# Antibody replacements against a bacterial HMA domain

The target was a bacterial protein containing a heavy-metal-associated (HMA) domain. The binder, an antibody Fv, was modelled against a site formed mainly by the target's β-strands, neighbouring loops and C-terminal tail.

Target sequence: MHTTQRLTIPIDGLGCGGALRAEGVLSRLPGVIRAYVNPATEMGYVEYDPGQFDLSHLRSALARAGFEAGPPSIR

Starting design: VH: QVQLVQSGAEVKKPGSSVKVSCKASGYTSTYDLVNWVRQAPGQGLEWMGWIIPHNGKTYYNPKFKGRVTITADKSTSTAYMELSSLRSEDTAVYYCAREYGGPAMEYWGQGTTVTVSS VL: DIVMTQSPDSLAVSLGERATINCRSSQSFSSSSSKNALEWYQQKPGQPPKLLIYKASTRASGVPDRFSGSGSGTDFTLTISSLQAEDVAVYYCFHSGSDLFTFGGGTKVEIK

Predicted complex (target, then binder):
Amino acid sequence: MHTTQRLTIPIDGLGCGGALRAEGVLSRLPGVIRAYVNPATEMGYVEYDPGQFDLSHLRSALARAGFEAGPPSIR
Amino acid sequence: QVQLVQSGAEVKKPGSSVKVSCKASGYTSTYDLVNWVRQAPGQGLEWMGWIIPHNGKTYYNPKFKGRVTITADKSTSTAYMELSSLRSEDTAVYYCAREYGGPAMEYWGQGTTVTVSS
Amino acid sequence: DIVMTQSPDSLAVSLGERATINCRSSQSFSSSSSKNALEWYQQKPGQPPKLLIYKASTRASGVPDRFSGSGSGTDFTLTISSLQAEDVAVYYCFHSGSDLFTFGGGTKVEIK
């Protein structure tokens, strides 16, 4: 049984180099296994351990880094 | 599960247009990127463009710039690809392919054969 | 523009032997997100493609362990560790780490 989950999240305000910075923010969050931010689509993709990852802090972490994010969609 | 069902086969004359639909059923999100991919007989796969249904943003392969239009109807979970000014080399199977919470095309439609007869 | 070059164009491998397919991009991607934005798709005759590997090395759900992906940046490899009869197909790499999403030309795998 998989203990990992994944989500997508739209991220505004990426600009030059923003995808790398946003990806770094996501990757350092507790419970995140892999993170990817596509600069062309401006979508973030996060694979995470739900036992360690606190979804409620996702958008605030991005906001503290200067990004504006929509609500995540979980699978 | 998610299932993508595409509209039926089409036979078109050169210079006309075709519009292929791709309806998703099951658990989907308007964040799921929808790609359109075609394959001419005996040839490889060719990416045409994508749409994000959530905001309607699109990006097209420059090879098709000006001839392809991709749209989405969020209320029916249906994406559309329209290819105009058809030529015989546009004869192909056209696929829609959709993300499912990850950055890859996890679900594919059955394909729609478009034949452009000269 | 990114060109994805697959080699070989076709490959004949005995049942149970290892098949190796290469994919090289025309551009080097240095970021961790972009360098791993490579997927492998399997297509059998008369069927739509099926996702095998994403992010260069992550197997999609339900894909047998004999399929593995490796590489980063410009050079990527799909390996089938022990070829089965049902693995006869055309394999495509696909890169989505930039504005232009691009398929490789495909590699046909056959039983020798």

Each binding verdict came from a calculation on a predicted structure, and neither structures nor outcomes were measured. Antibody residues carry HC (heavy chain) or LC (light chain), and unprefixed residues belong to the target. Numbering is sequential along each chain, not by an antibody scheme.

## Round 1

The first replacements were LC K35S + LC K55Y + LC G97A. LC K35 in CDR-L1 had no lasting contact, LC K55 in CDR-L2 grazed R34, A35 and Y36, and LC G97 in CDR-L3 brushed Y36.

Computed binding went up sharply, and this became the working design. LC Y55 lay against R34 and Y36, and LC T58 gained a hydrogen bond to R34, although HC Y31 lost some contacts. LC S35 and LC A97 made no persistent contact. An aromatic ring plausibly suited the arginine and tyrosine better than a positive lysine, but this round could not apportion credit.

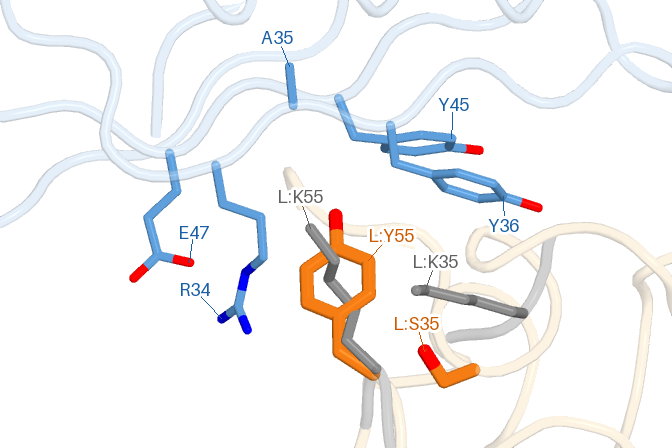
LC K55Y and LC K35S are shown with R34, A35, Y36, Y45 and E47, with old side chains gray, new ones orange and target residues blue. These views use one predicted model apiece and draw its polar contacts as dashes; the description keeps to bonds found in a majority of the models.

## Round 2

LC A37V altered a CDR-L1 alanine that only just reached Y36.

Predicted binding was improved, and the valine was kept. It rested against Y36, while the backbones of LC A97 and LC S98 gained hydrogen bonds to Y36 and N38, respectively. The larger nonpolar group probably filled space beside the ring.

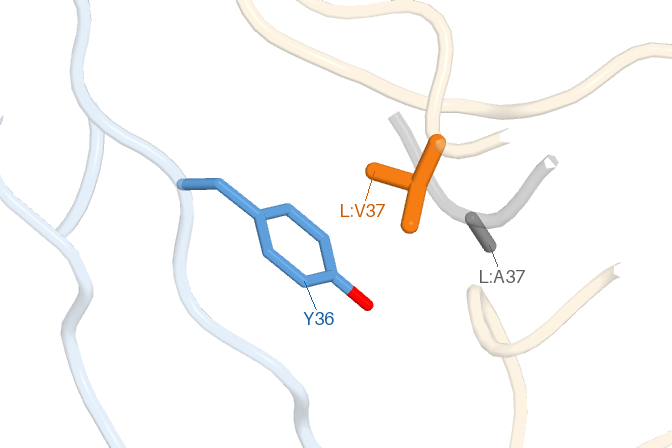
LC A37V is shown beside Y36.

## Round 3

Next came HC Y27E + HC Y100E + LC S32H. HC Y27 in CDR-H1 bonded to the I74 backbone and lay against R75. HC Y100 in CDR-H3 also leaned on R75, with a backbone hydrogen bond to R6. LC S32 in CDR-L1 skimmed E23.

The combination was predicted to be strongly deleterious and was dropped. HC E100 kept its contacts and added a salt bridge to R75, but HC E27 made only a backbone bond to R75, and LC H32 held no contact. Losing the rings around R75 may have outweighed the new charge pair, though no replacement was isolated.

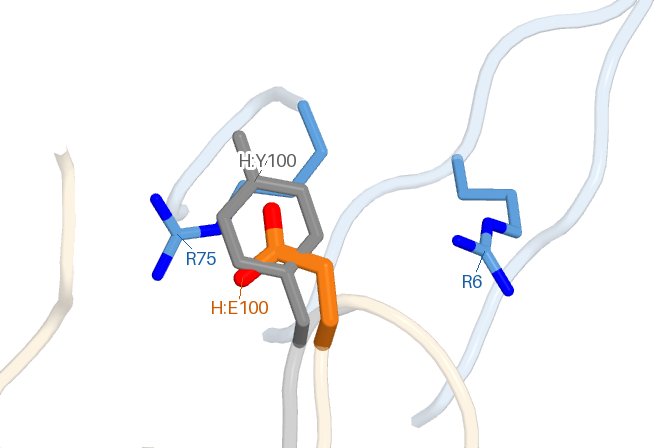
HC Y100E is shown with R6 and R75.

## Round 4

HC G101Y added a ring in CDR-H3, where glycine had lightly touched R6, L7, T8, Y45 and R75.

Computed binding went down, so glycine stayed. The tyrosine contacted R6 and R75, and LC Y54 gained a bond to R6, but the HC Y100 backbone switched from R6 to R75. The bulk likely displaced a closely fitted loop.

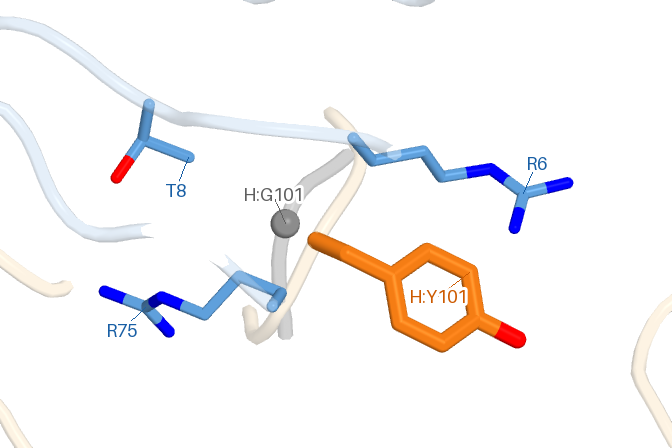
HC G101Y is shown among R6, T8 and R75.

## Round 5

LC Y55K restored the original lysine in place of the tyrosine lying against R34 and Y36.

The variant was much less likely to bind, by the model, and was set aside. Lysine reached R34 but not Y36, and LC A97 lost its backbone bond to Y36. HC Y31 recovered contacts without rescuing the result. This single reversal suggested that the tyrosine had supplied much of the gain in round 1.

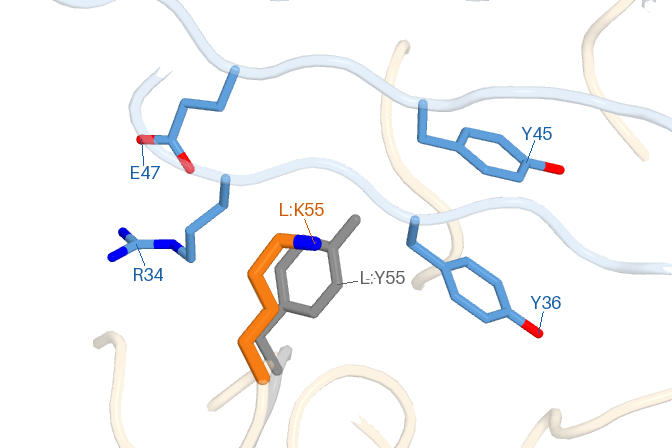
LC Y55K is shown with R34, Y36, Y45 and E47.

## Round 6

This round combined HC G102L + LC Y55K + LC A97F. HC G102 in CDR-H3 grazed R6, T8 and Y45, LC Y55 contacted R34 and Y36, and the LC A97 backbone bonded to Y36.

Predicted binding was greatly reduced, and none was retained. The complex could not be modelled reliably, leaving no contacts to interpret. LC Y55K had already been costly alone, so the two bulkier residues could not be judged.

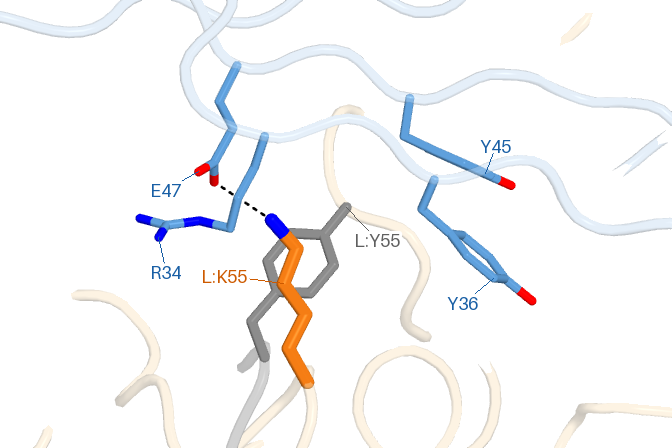
The LC Y55K replacement is drawn near R34, Y36, Y45 and E47.

## Round 7

HC D32N removed the charge from a CDR-H1 aspartate that formed a salt bridge with R75.

This was expected to reduce affinity severely, and aspartate was retained. Asparagine bonded to T8 instead, while R75 turned to HC E106 and HC Y107. HC Y27 lost I74 and R75, and HC Y100 lost its bond to R6. The negative charge apparently held the target's tail in place.

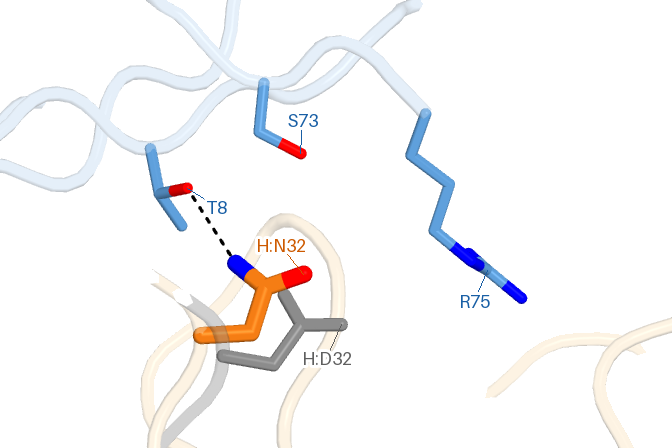
HC D32N is shown with T8, S73 and R75.

## Round 8

HC I52L changed the branching of a CDR-H2 residue that sat against T41.

The replacement was predicted to be beneficial and joined the working design. Leucine contacted M43 instead, and HC Y31 regained T8, M43 and its hydrogen bond to the P71 backbone. Removing isoleucine's branch near the backbone may have let the neighbouring residues settle.

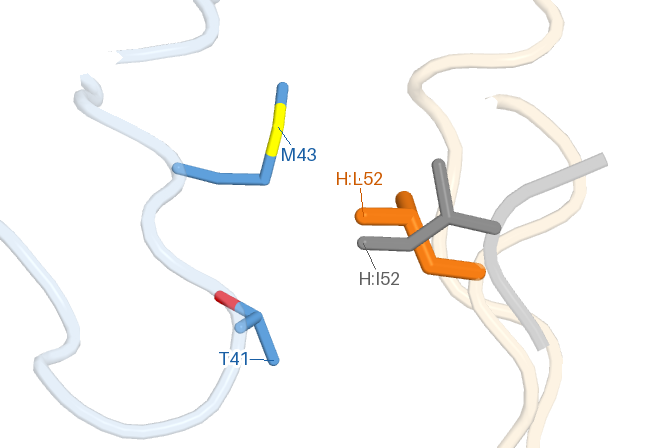
HC I52L is shown with T41 and M43.

## Round 9

The replacements were HC Y27Q + HC W50S + HC P103V. HC Y27 engaged I74 and R75, HC W50 in CDR-H2 covered A40 and T41, and HC P103 in CDR-H3 nestled against Y36 and Y45.

Computed binding fell steeply, and the working design stood. No trustworthy binding arrangement emerged. Ring-shaped side chains had been removed from separate patches at once, so their individual costs were unknown.

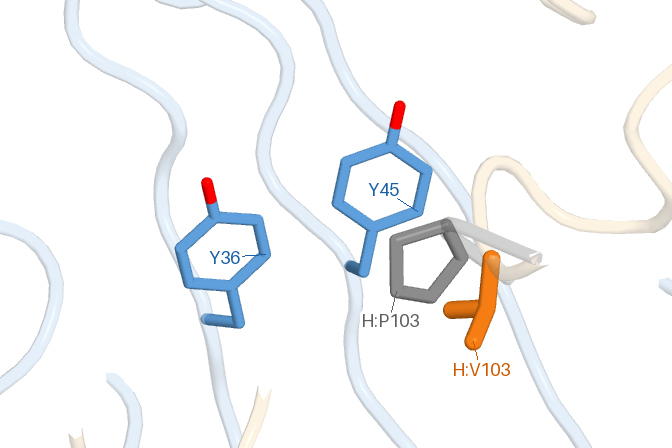
HC P103V is shown near Y36 and Y45, with the variant superimposed on the earlier design's pose.

## Round 10

HC L52A shortened the leucine that touched M43.

The change was predicted to be neutral, and leucine stayed. Alanine made no lasting contact, so touching M43 from here seemed dispensable. That fitted the idea that round 8 had helped by removing an awkward isoleucine.

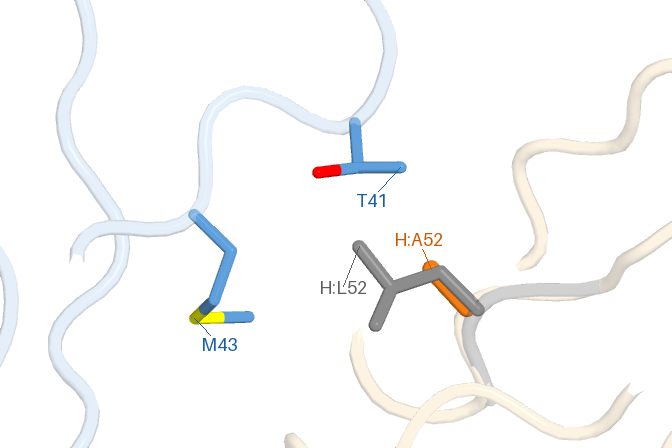
HC L52A is shown with T41 and M43.

## Round 11

HC P103K put lysine where proline had rested against Y36 and Y45.

By the model, this variant was far less likely to bind, and it was discarded. Its placement was too uncertain to read contacts. Proline probably both shaped CDR-H3 and fitted the aromatic patch, roles poorly served by a long, flexible, charged side chain.

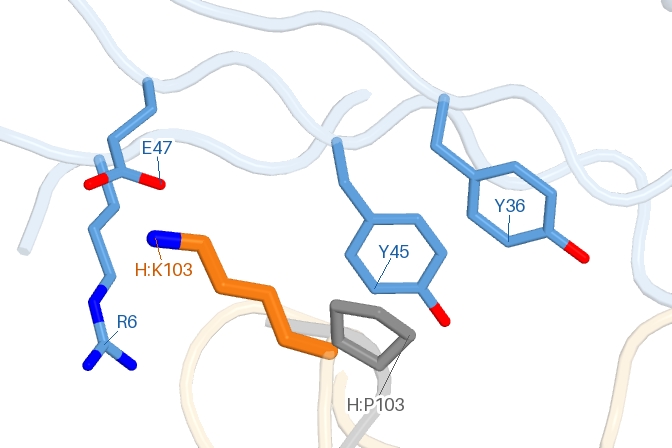
HC P103K is shown near R6, Y36, Y45 and E47, with the variant overlaid on the earlier design's pose.

## Round 12

LC Y55K was tried again, now alongside HC L52, removing the ring that contacted R34 and Y36.

Predicted binding was heavily reduced, and tyrosine remained. This time the model found no dependable complex. The CDR-H2 improvement evidently could not compensate for losing the ring and placing a positive charge near R34.

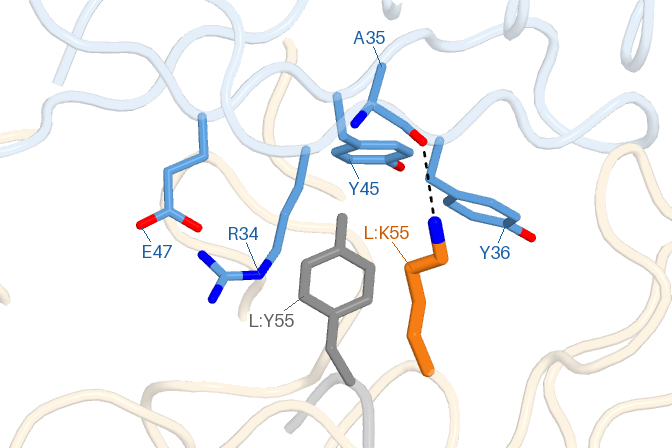
LC Y55K is shown with R34, A35, Y36, Y45 and E47.

## Round 13

HC E106Q neutralized a CDR-H3 glutamate that formed a salt bridge with R6.

Predicted binding was essentially unchanged, and glutamate stayed. Glutamine still hydrogen-bonded to R6, and HC H54 gained contact with M43. A neutral polar partner seemed sufficient here, unlike at HC 32.

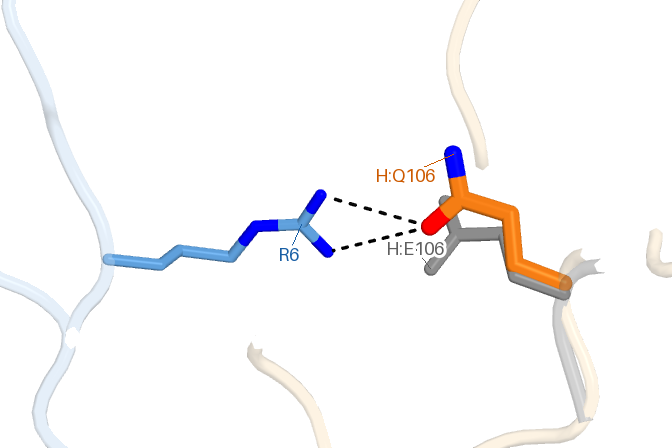
HC E106Q is shown beside R6.

## Round 14

LC S31D replaced a CDR-L1 serine that by now hydrogen-bonded to E23 and touched Y36.

Computed binding held about level, and the change was not adopted. Aspartate lost both interactions and merely brushed L20. The serine's contacts probably contributed little at this edge of the site.

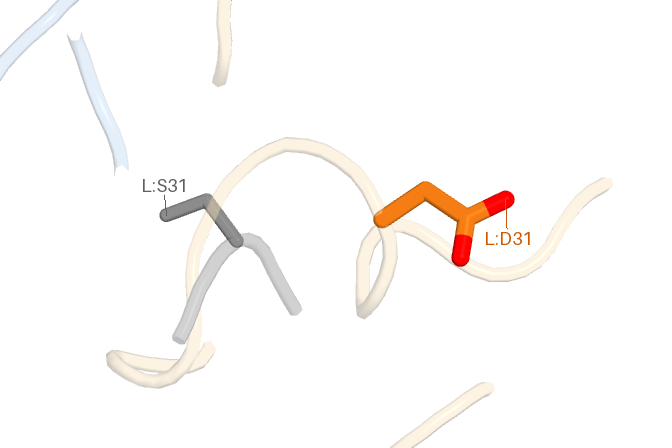
LC S31D is shown with the old binder overlaid on the new pose and no target residue near enough to draw.

## Round 15

HC D32S placed a small hydroxyl side chain at the position salt-bridged to R75.

It was predicted to be highly deleterious and was rejected. Serine hydrogen-bonded to R75, as did the HC Y100 backbone, but HC Y31 lost T8, P71 and P72. Together with round 7, this suggested that hydrogen bonding could not substitute for the charge.

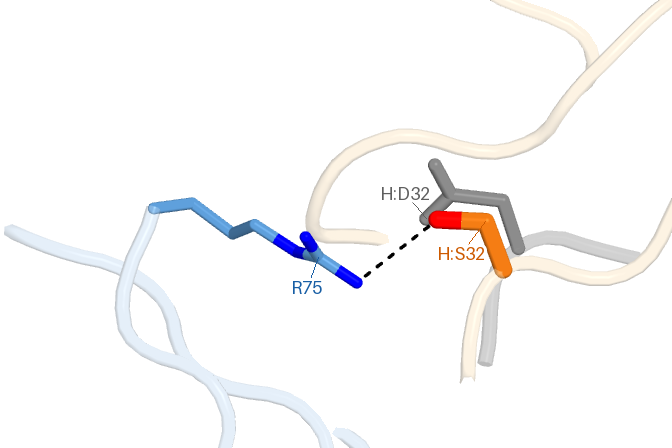
HC D32S is shown beside R75.

## Round 16

HC S29F enlarged a CDR-H1 serine that hydrogen-bonded to S73.

The replacement was expected to reduce affinity, so serine was kept. Phenylalanine found no stable partner, HC Y27 lost its bond to I74, and HC Y31 lost T8 and M43. The small hydroxyl likely helped align this loop with the target's tail.

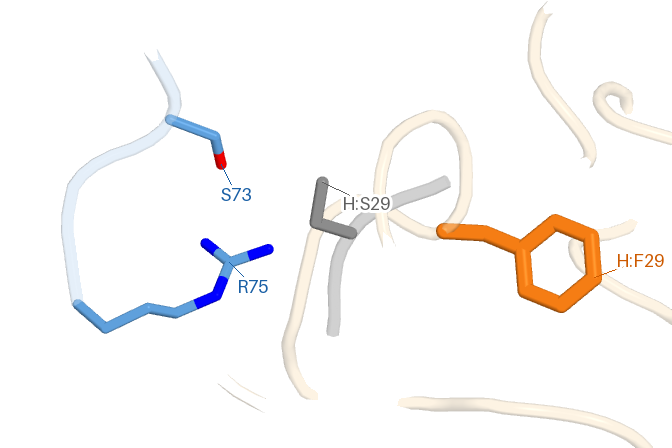
HC S29F is shown with S73 and R75.

## Round 17

HC W50T exchanged the tryptophan covering A40 and T41 for threonine.

Computed binding dropped substantially, and tryptophan stayed. Threonine made no persistent contact, although HC Y59 picked up A40. Hydrogen bonds from HC K57 to A40, LC S35 to A35 and LC A97 to Y36 disappeared. The broad ring probably supported the target loop and steadied both chains' positions.

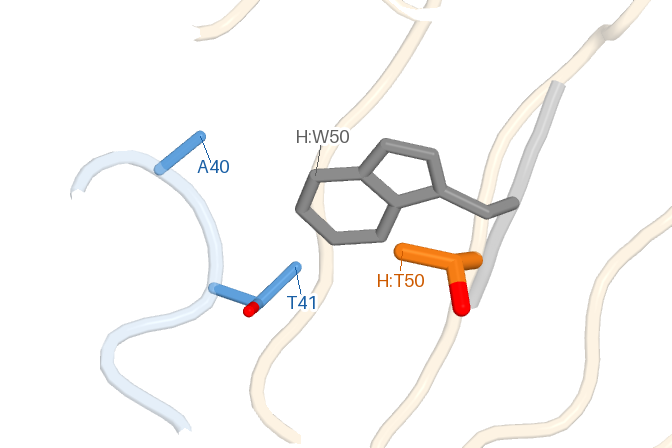
HC W50T is shown with A40 and T41.

## Round 18

This round tested HC Y27H + HC E106R + LC Y55H. HC Y27 contacted I74 and R75, HC E106 paired with R6, and LC Y55 lay against R34 and Y36.

The set was expected to reduce affinity greatly and was not kept. HC H27 only grazed its former partners, and HC R106 brought positive charge close to R6. LC H55 touched and bonded to R34 but lost Y36, while LC N36 gained contact with both. Repulsion and smaller rings were plausible causes, but could not be separated.

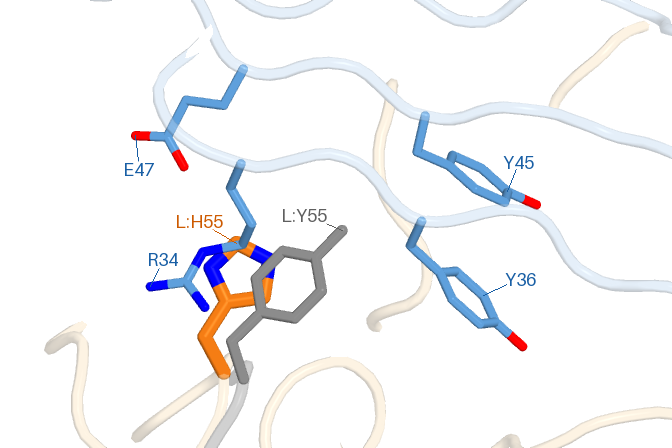
LC Y55H is shown with R34, Y36, Y45 and E47.

## What the predictions favored

The best design came from round 8 and carried HC I52L + LC K35S + LC A37V + LC K55Y + LC G97A. Its predicted binding was far better than the start's, and its interface was modelled confidently.

Final design: VH: QVQLVQSGAEVKKPGSSVKVSCKASGYTSTYDLVNWVRQAPGQGLEWMGWILPHNGKTYYNPKFKGRVTITADKSTSTAYMELSSLRSEDTAVYYCAREYGGPAMEYWGQGTTVTVSS VL: DIVMTQSPDSLAVSLGERATINCRSSQSFSSSSSSNVLEWYQQKPGQPPKLLIYYASTRASGVPDRFSGSGSGTDFTLTISSLQAEDVAVYYCFHSASDLFTFGGGTKVEIK

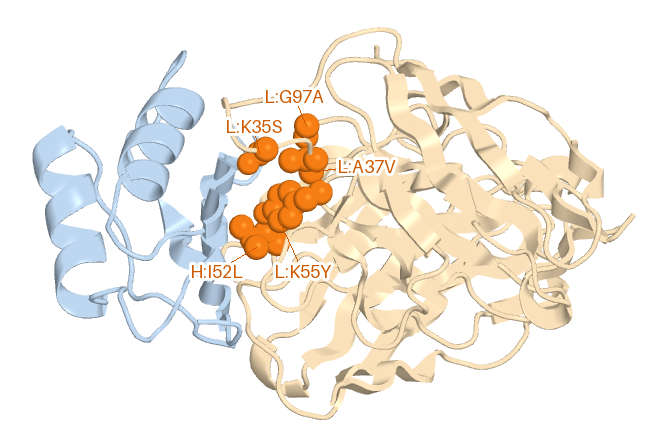
The final complex is shown with the target pale blue, the binder pale orange and side chains differing from the start as orange spheres.

The predictions favored close packing around Y36: tyrosine at LC 55, also covering R34, valine at LC 37, and proline at HC 103, also meeting Y45. They favored tryptophan at HC 50 over A40 and T41. Along the tail, they preferred negative aspartate at HC 32 for R75 and a small hydroxyl at HC 29 for S73. Support for the tyrosines at HC 27 and HC 100 came only from combined replacements.

HC 52 accepted leucine or alanine, HC 106 glutamate or glutamine, and LC 31 serine or aspartate. The predictions argued against lysine at LC 55 or HC 103, a neutral residue at HC 32, a small one at HC 50, and bulky rings at HC 29 or HC 101.